The target was protein translation factor SUI1 homolog.

Target sequence: MPEVCPICGLPKELCICKTIAKEEAKIRVYLEKRTYGKMVTIVDGIEEKANPKDLAKKLKTKLACGGTYKNGRIELRGDHKRKLKKLLIDAGFPEEKIEVE

Starting minibinder sequence: SNNSRRRRERMIEEMLEEADGMLKDAEEEGDIMEKEVNDLIEIFDIMLDMGVGSRRFKRLLRRAIRHAEKKGLHRKARRLKRQLRRAKNN

This is the structural model for those sequences.
């Protein structure tokens, strides 16, 4: 059976939902300090149709860090603010939609 | 005091949730990075030093052992097994 996008119903090879989601994203990158003292870099604002779990896996690999996707946010162990803007641009997110706080 | 106890409980819950998140991702992906096993060992050491021995904590340890063994990280699996023994004694 041909695969179809569950959001728009088009065949996967014709679907542009992921591309549209990336162009419409409003992304915030910021740090959180865990109560046990570790810094975690948060990437927030990536909609489900842009597949944030897959993006989290790619970012963990590229940054050689631990992390998870949880509560609608990508969490990356360590301070990665300086590297994330470029990595997100490389992943197809418009620079003007990325705010590093 | 009650405020100190509540802060300790929140810290433990935060660490349990963080470990659980990493393990859930590993289970969904069918793989774990050695760096993530190292992160888990670190988190578990902190909780052990705080005296944690709960059933939930021990379940997380068993999950981490399984992933470390599947990945072939035998020294780290042995380290995690020692942590599980400590948790059983808490």
């Amino acid at each position: 059976m041909p695969e179809v996008c569950p959001i728009c119903g088009l065949p996967k090879e014709l679907c542009i939902c992921k591309t549209i989601a990336k162009e419409e994203a409003k992304i915030r990158v910021y740090l959180e300090k865990r109560t046990y003292g570790k810094m975690v870099t948060i990437v927030d604002g990536i909609e489900e149709k842009a597949n944030p779990k897959d993006l989290a896996k790619k970012l963990k690999t590229k940054l050689a860090c631990g992390g998870t996707y949880k509560n609608g946010r990508i969490e990356l162990r360590g301070d990665h603010k300086r590297k994330l803007k470029k990595l997100l641009i490389d992943a197809g997110f418009p620079e003007e939609k990325i705010e590093v706080e | 005091s009650n405020n100190s106890r509540r802060r300790r409980e929140r810290m433990i819950e935060e660490m349990l949730e963080e470990a659980d998140g990493m393990l859930k991702d590993a289970e969904e992906e069918g793989d774990i990075m050695e760096k993530e096993v190292n992160d888990l060992i670190e988190i578990f050491d902190i909780m052990l030093d705080m005296g944690v021995g709960s059933r939930r904590f021990k379940r997380l340890l068993r999950r981490a052992i399984r992933h470390a063994e599947k990945k072939g990280l035998h020294r780290k699996a042995r380290r995690l097994k020692r942590q599980l023994r400590r948790a059983k004694n808490n």

All structures and binding outcomes described here are predictions, with no experimental measurement behind them.

## Step 1: E36D

E36, on the binder's second helix, formed a salt bridge with target K60 and lay against G66. With E36D, the design ranked about level with the start, which remained the best design so far. The shorter acid kept the bridge and hydrogen-bonded to the backbone of target G67, but this brought no clear advantage.

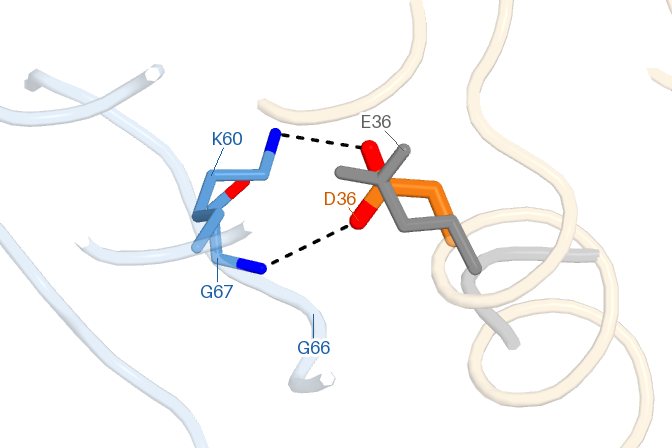
E36D is shown with the old side chain in gray, the new one in orange, and target K60, G66 and G67 in blue. Throughout, dashed lines are the polar contacts of just the one model drawn; only those that persist from model to model count as bonds in the text.

## Step 2: K35A

K35A trimmed a second-helix lysine that rested against target C65. Predicted affinity was higher, and the mutation was carried forward. Alanine still touched C65, and binder M33 gained contact with target A64. The long side chain was apparently unnecessary, and shedding a positive charge may have suited a target surface rich in lysine and arginine.

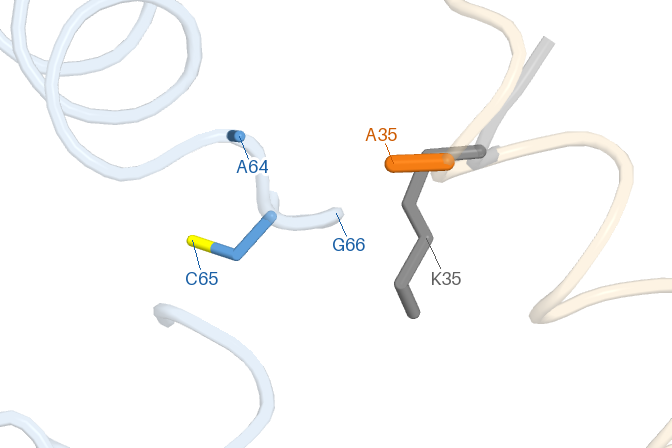
K35A is shown beside target A64, C65 and G66.

## Step 3: E17D

On the binder's first helix, E17 made a salt bridge with target K70. E17D scored about the same as the best design so far and was not kept. Aspartate hardly reached K70, which suggested that the bridge contributed little, as is common for charge pairs exposed to water.

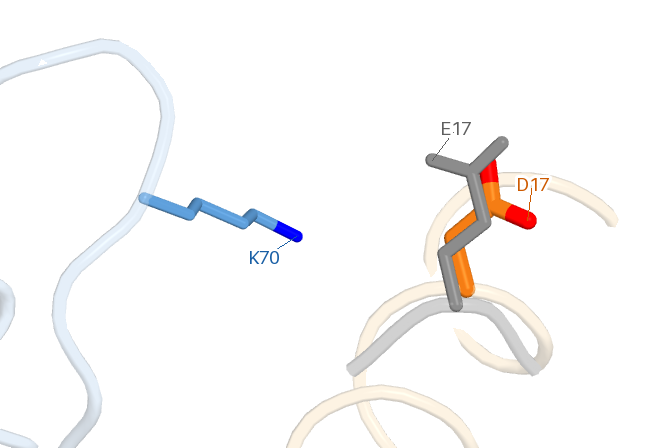
E17D is shown with target K70.

## Step 4: R10Q

R10Q neutralized a first-helix arginine that had no lasting contact with the target. The ranking was essentially unchanged, so R10 stayed. Glutamine did not engage the target either, and the position was probably too remote for its charge to matter.

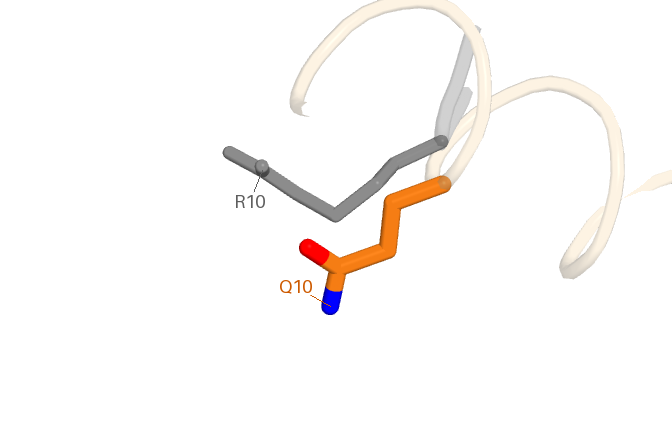
R10Q is shown with no target residue near enough to draw.

## Step 5: E18N

Binder E18, on the first helix, hydrogen-bonded to target Y36 and formed a salt bridge with R77. E18N made a far poorer predicted binder and was discarded. The variant could not be placed reliably on the target, leaving its contacts unknown. A neutral amide cannot form a salt bridge, so the lost charge was a plausible cause.

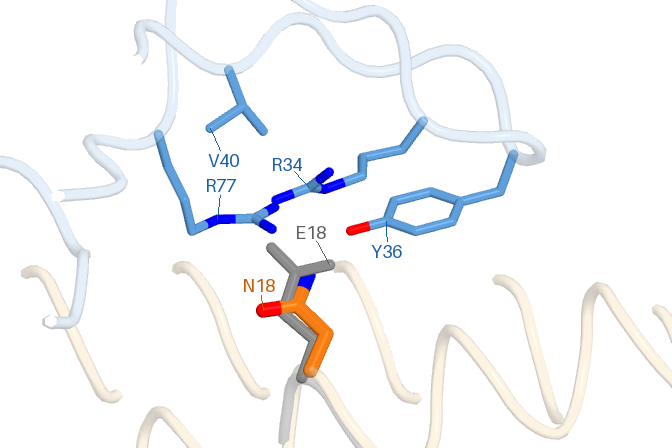
E18N is laid onto the earlier design's pose, near target R34, Y36, V40 and R77.

## Step 6: E18S

E18S put a small hydroxyl side chain in place of the same glutamate, the partner of target Y36 and R77. It scored far below the best design so far, and E18 was retained. Serine hydrogen-bonded to both Y36 and R77, which implied that polar contact alone was insufficient and that this site needed a negative charge.

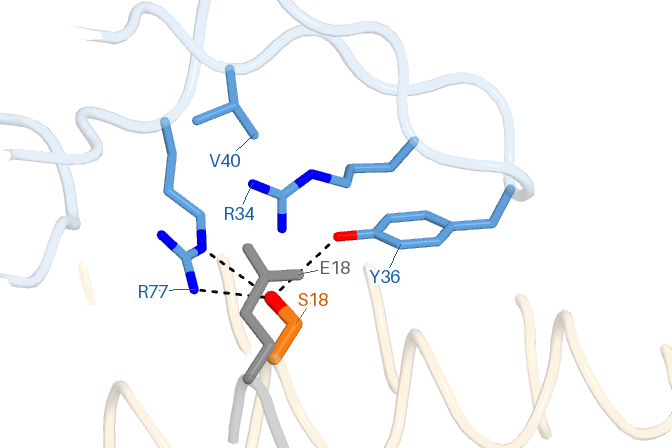
E18S is shown among target R34, Y36, V40 and R77.

## Step 7: E36S

E36S removed the binder acid that paired with target K60 and touched G66. Predicted affinity hardly moved, and the mutation was set aside. Serine only grazed G66, but binder D25 now formed a salt bridge with K60. A nearby acid may thus have covered for the missing one.

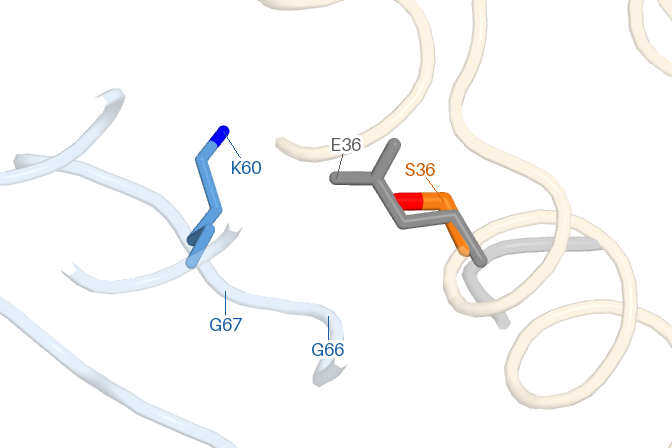
E36S is shown near target K60, G66 and G67.

## Step 8: D39P

D39, within the binder's second helix, lay against target R77, formed a salt bridge with it and hydrogen-bonded to the backbone of G66. D39P ranked far lower and was dropped. No dependable model of the complex emerged. Proline both removes the charge and tends to break helices, so either effect, or both, could have been responsible.

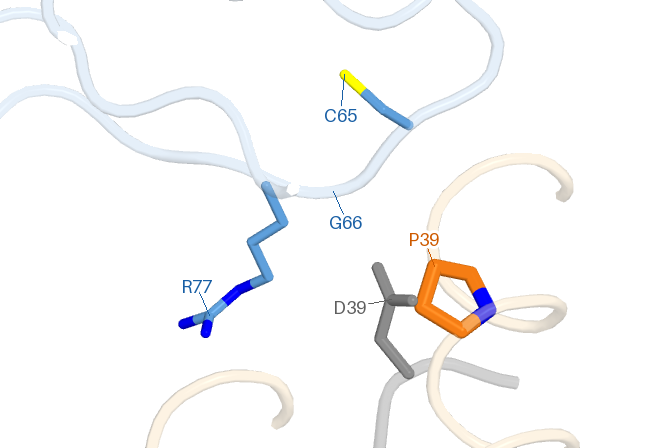
D39P is shown with target C65, G66 and R77.

## Step 9: E29Q

Binder E29, late in the first helix, leaned against target K57. The E29Q variant scored on a par with the best design so far and was not adopted. Glutamine preserved that contact, and binder D25 settled against target T68. The charge at position 29 appeared dispensable.

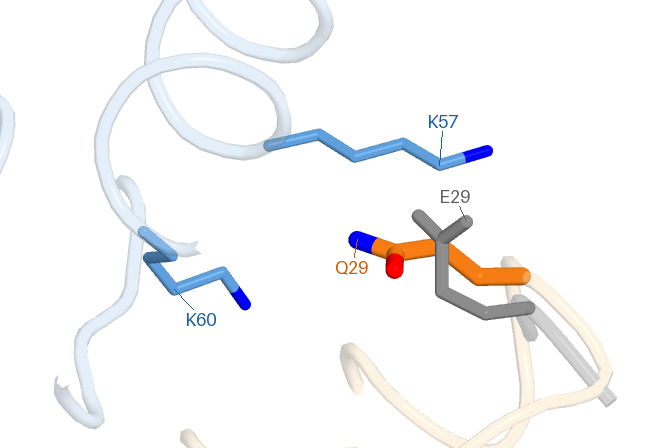
E29Q is shown beside target K57 and K60.

## Step 10: E14R

E14R reversed the charge of a first-helix glutamate that nestled against target R34, T35 and Y36 and hydrogen-bonded to the side chain and backbone of T35. Predicted affinity was much lower, so E14 stayed. Arginine merely touched T35, without the hydrogen bonds. Binder M11 also lost contact with target Y36, and binder E28 lost its bridge to target K53. A bulky positive group near R34 probably unsettled the fit.

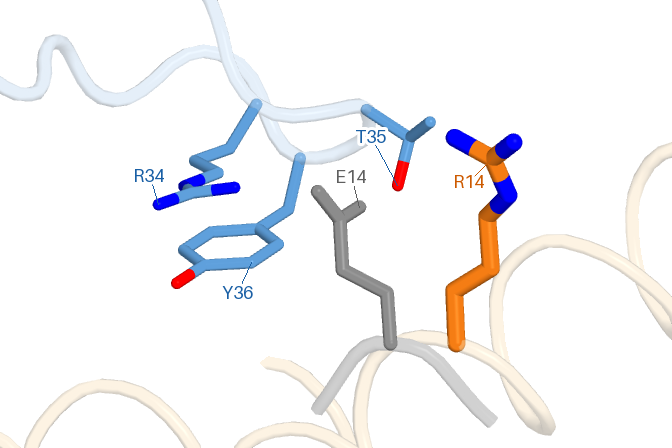
E14R is shown against target R34, T35 and Y36.

## Step 11: M33K

M33, in the loop between the binder's first two helices, contacted target K60 and A64. M33K ranked lower and was rejected. The lysine touched target K60 and T61 but not A64, while binder A35 parted from target C65 and binder E14 from target Y36. Methionine can lie comfortably along the hydrocarbon stem of K60, whereas another lysine likely brought repulsion.

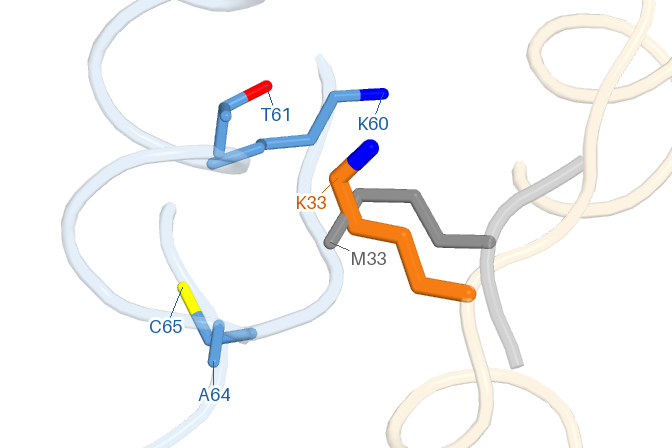
M33K is shown with target K60, T61, A64 and C65.

## Step 12: E14D

E14D shortened the binder acid that hydrogen-bonded to target T35 and also touched R34 and Y36. The result was a comparable predicted binder, and the best design so far was unchanged. Aspartate kept only a hydrogen bond to T35. Set beside E14R, this suggested that charge mattered more here than close packing.

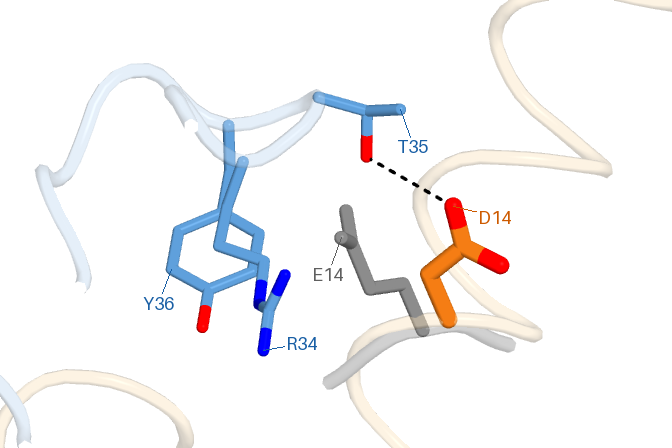
E14D is shown near target R34, T35 and Y36.

## Step 13: E36D

E36D was now made in the design carrying K35A, where E36 still paired with target K60 and touched G66. It scored above that design and became the best design so far. Aspartate held the K60 bridge and hydrogen-bonded to the backbone of target G67. Binder G21 gained a backbone hydrogen bond to target T68, while binder M22 and D25 came against target G67 and T68, respectively.

The G67 hydrogen bond had also appeared in step 1, so it could not explain the gain alone. The neighboring alanine may have let the shorter acid draw the binder closer. A mutation that is neutral in one background can be worth retesting in another.

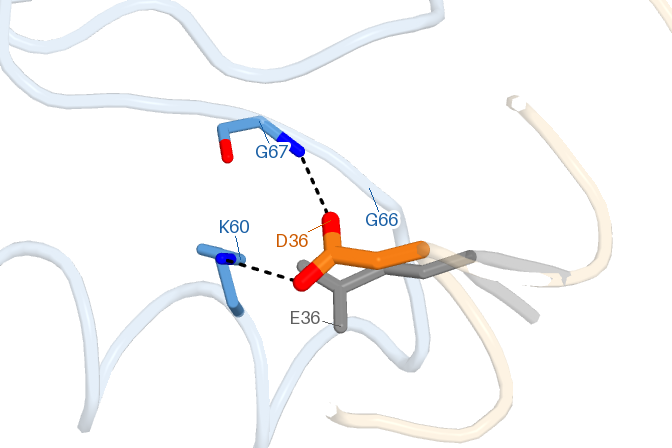
E36D is shown beside target K60, G66 and G67.

## Step 14: E14Q

Binder E14 now touched target R34 and T35, still hydrogen-bonding to the latter. E14Q, which preserved its size but removed its charge, ranked far lower and was not kept. Glutamine retained the T35 hydrogen bonds and the R34 contact, although binder D25 lost its bond to the backbone of target Y69. With aspartate tolerated and arginine not, negative charge was the likeliest requirement, perhaps for attraction to R34 even without a direct salt bridge.

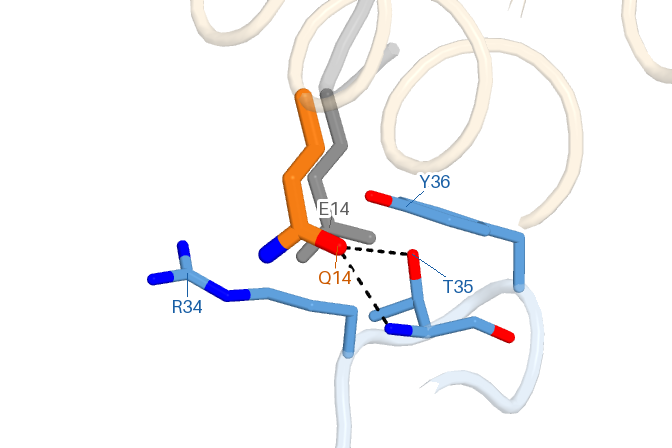
E14Q is shown with target R34, T35 and Y36.

## Step 15: E29D

In the best design so far, binder E29 formed a salt bridge with target K57. E29D left predicted affinity about where it was, and glutamate remained. Aspartate made the same bridge. Together with E29Q, this pointed to a position tolerant of modest changes in length or charge.

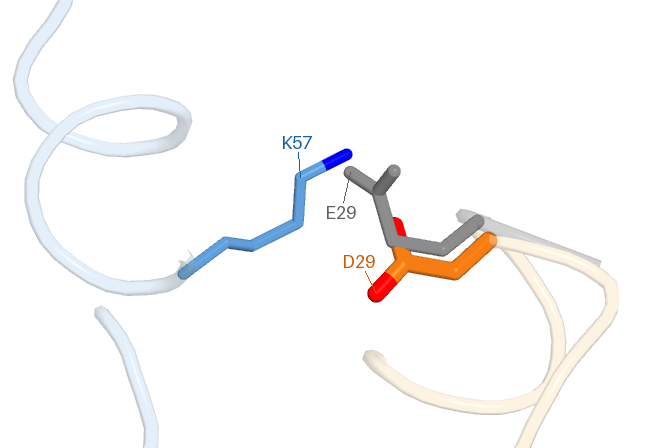
E29D is shown next to target K57.

## Step 16: E18D

E18D shortened the binder acid that by now rested against target R34, formed salt bridges with R34 and R77, and hydrogen-bonded to Y36. The variant was a better predicted binder and was carried forward. Aspartate kept all those contacts, despite lying near the like charge of target E75.

Elsewhere, binder E14 regained target Y36, and binder M22 replaced G21 in backbone hydrogen bonding to target T68. Binder D25 lost its hydrogen bond to T68, and binder E42 moved against target K38 while losing its bridge to R77. This mixed exchange gave no clear explanation, though keeping the charge on a shorter side chain may have improved the helix's seating.

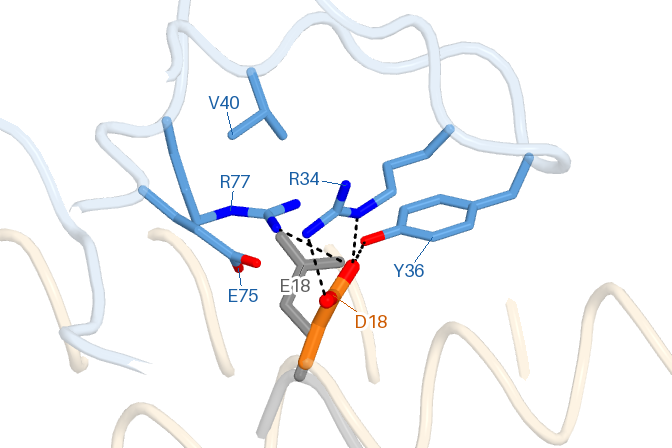
E18D is shown among target R34, Y36, V40, E75 and R77.

## Step 17: G21R

G21R added a long, positive side chain to the first helix, where glycine only brushed target T68. It scored below the best design so far and was discarded. Arginine lay against target T68 and K70, but binder E17 and M22 lost their backbone hydrogen bonds to K70 and T68, respectively, and M22 left target G67. Its bulk may have displaced the helix, and its charge probably suited K70 poorly.

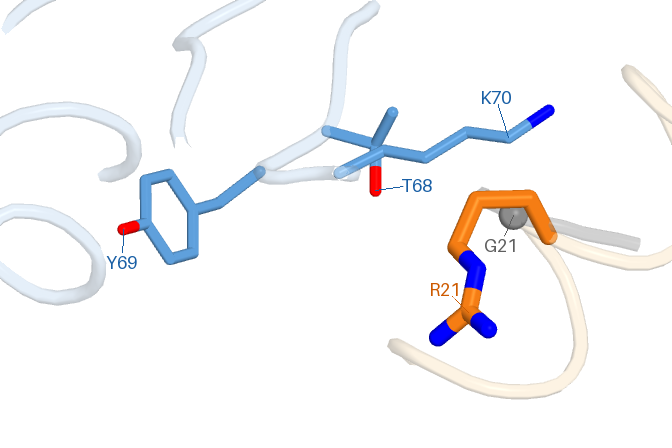
G21R is shown beside target T68, Y69 and K70.

## The resulting design

The best design overall combined K35A, E36D and E18D, and it ranked far higher than the start.

Final sequence: SNNSRRRRERMIEEMLEDADGMLKDAEEEGDIMEADVNDLIEIFDIMLDMGVGSRRFKRLLRRAIRHAEKKGLHRKARRLKRQLRRAKNN

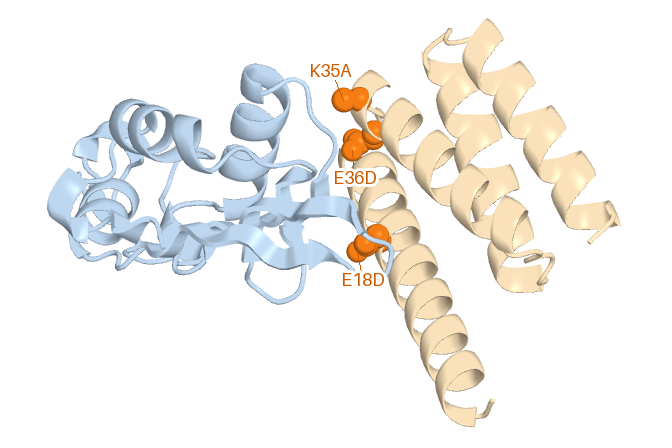
The final complex is shown with the target in pale blue, the binder in pale orange, and side chains that differ from the start as orange spheres.

## What this target wants

The predictions favored an acidic binder face against the target's basic surface. Binder positions 14 and 18 appeared to need negative charge: either acid at 14, beside target R34 and T35, and preferably aspartate at 18, engaging target R34, Y36 and R77. Binder D39 also paired with R77, although proline was its only tested replacement. Near target C65 to G67, short side chains were favored, with alanine at binder position 35 alongside aspartate at 36.

Nonpolar contacts completed the modelled interface, with binder M11 and M15 against target Y36, binder M22 and I43 against target R77, and binder M33 against target K60. Of these, only M33 was varied. Binder positions 10, 17 and 29 tolerated the changes tried.

The predictions argued against removing the negative charge at binder position 14 or 18, even where hydrogen bonds survived, and against proline at 39, lysine at 33 or arginine at 21.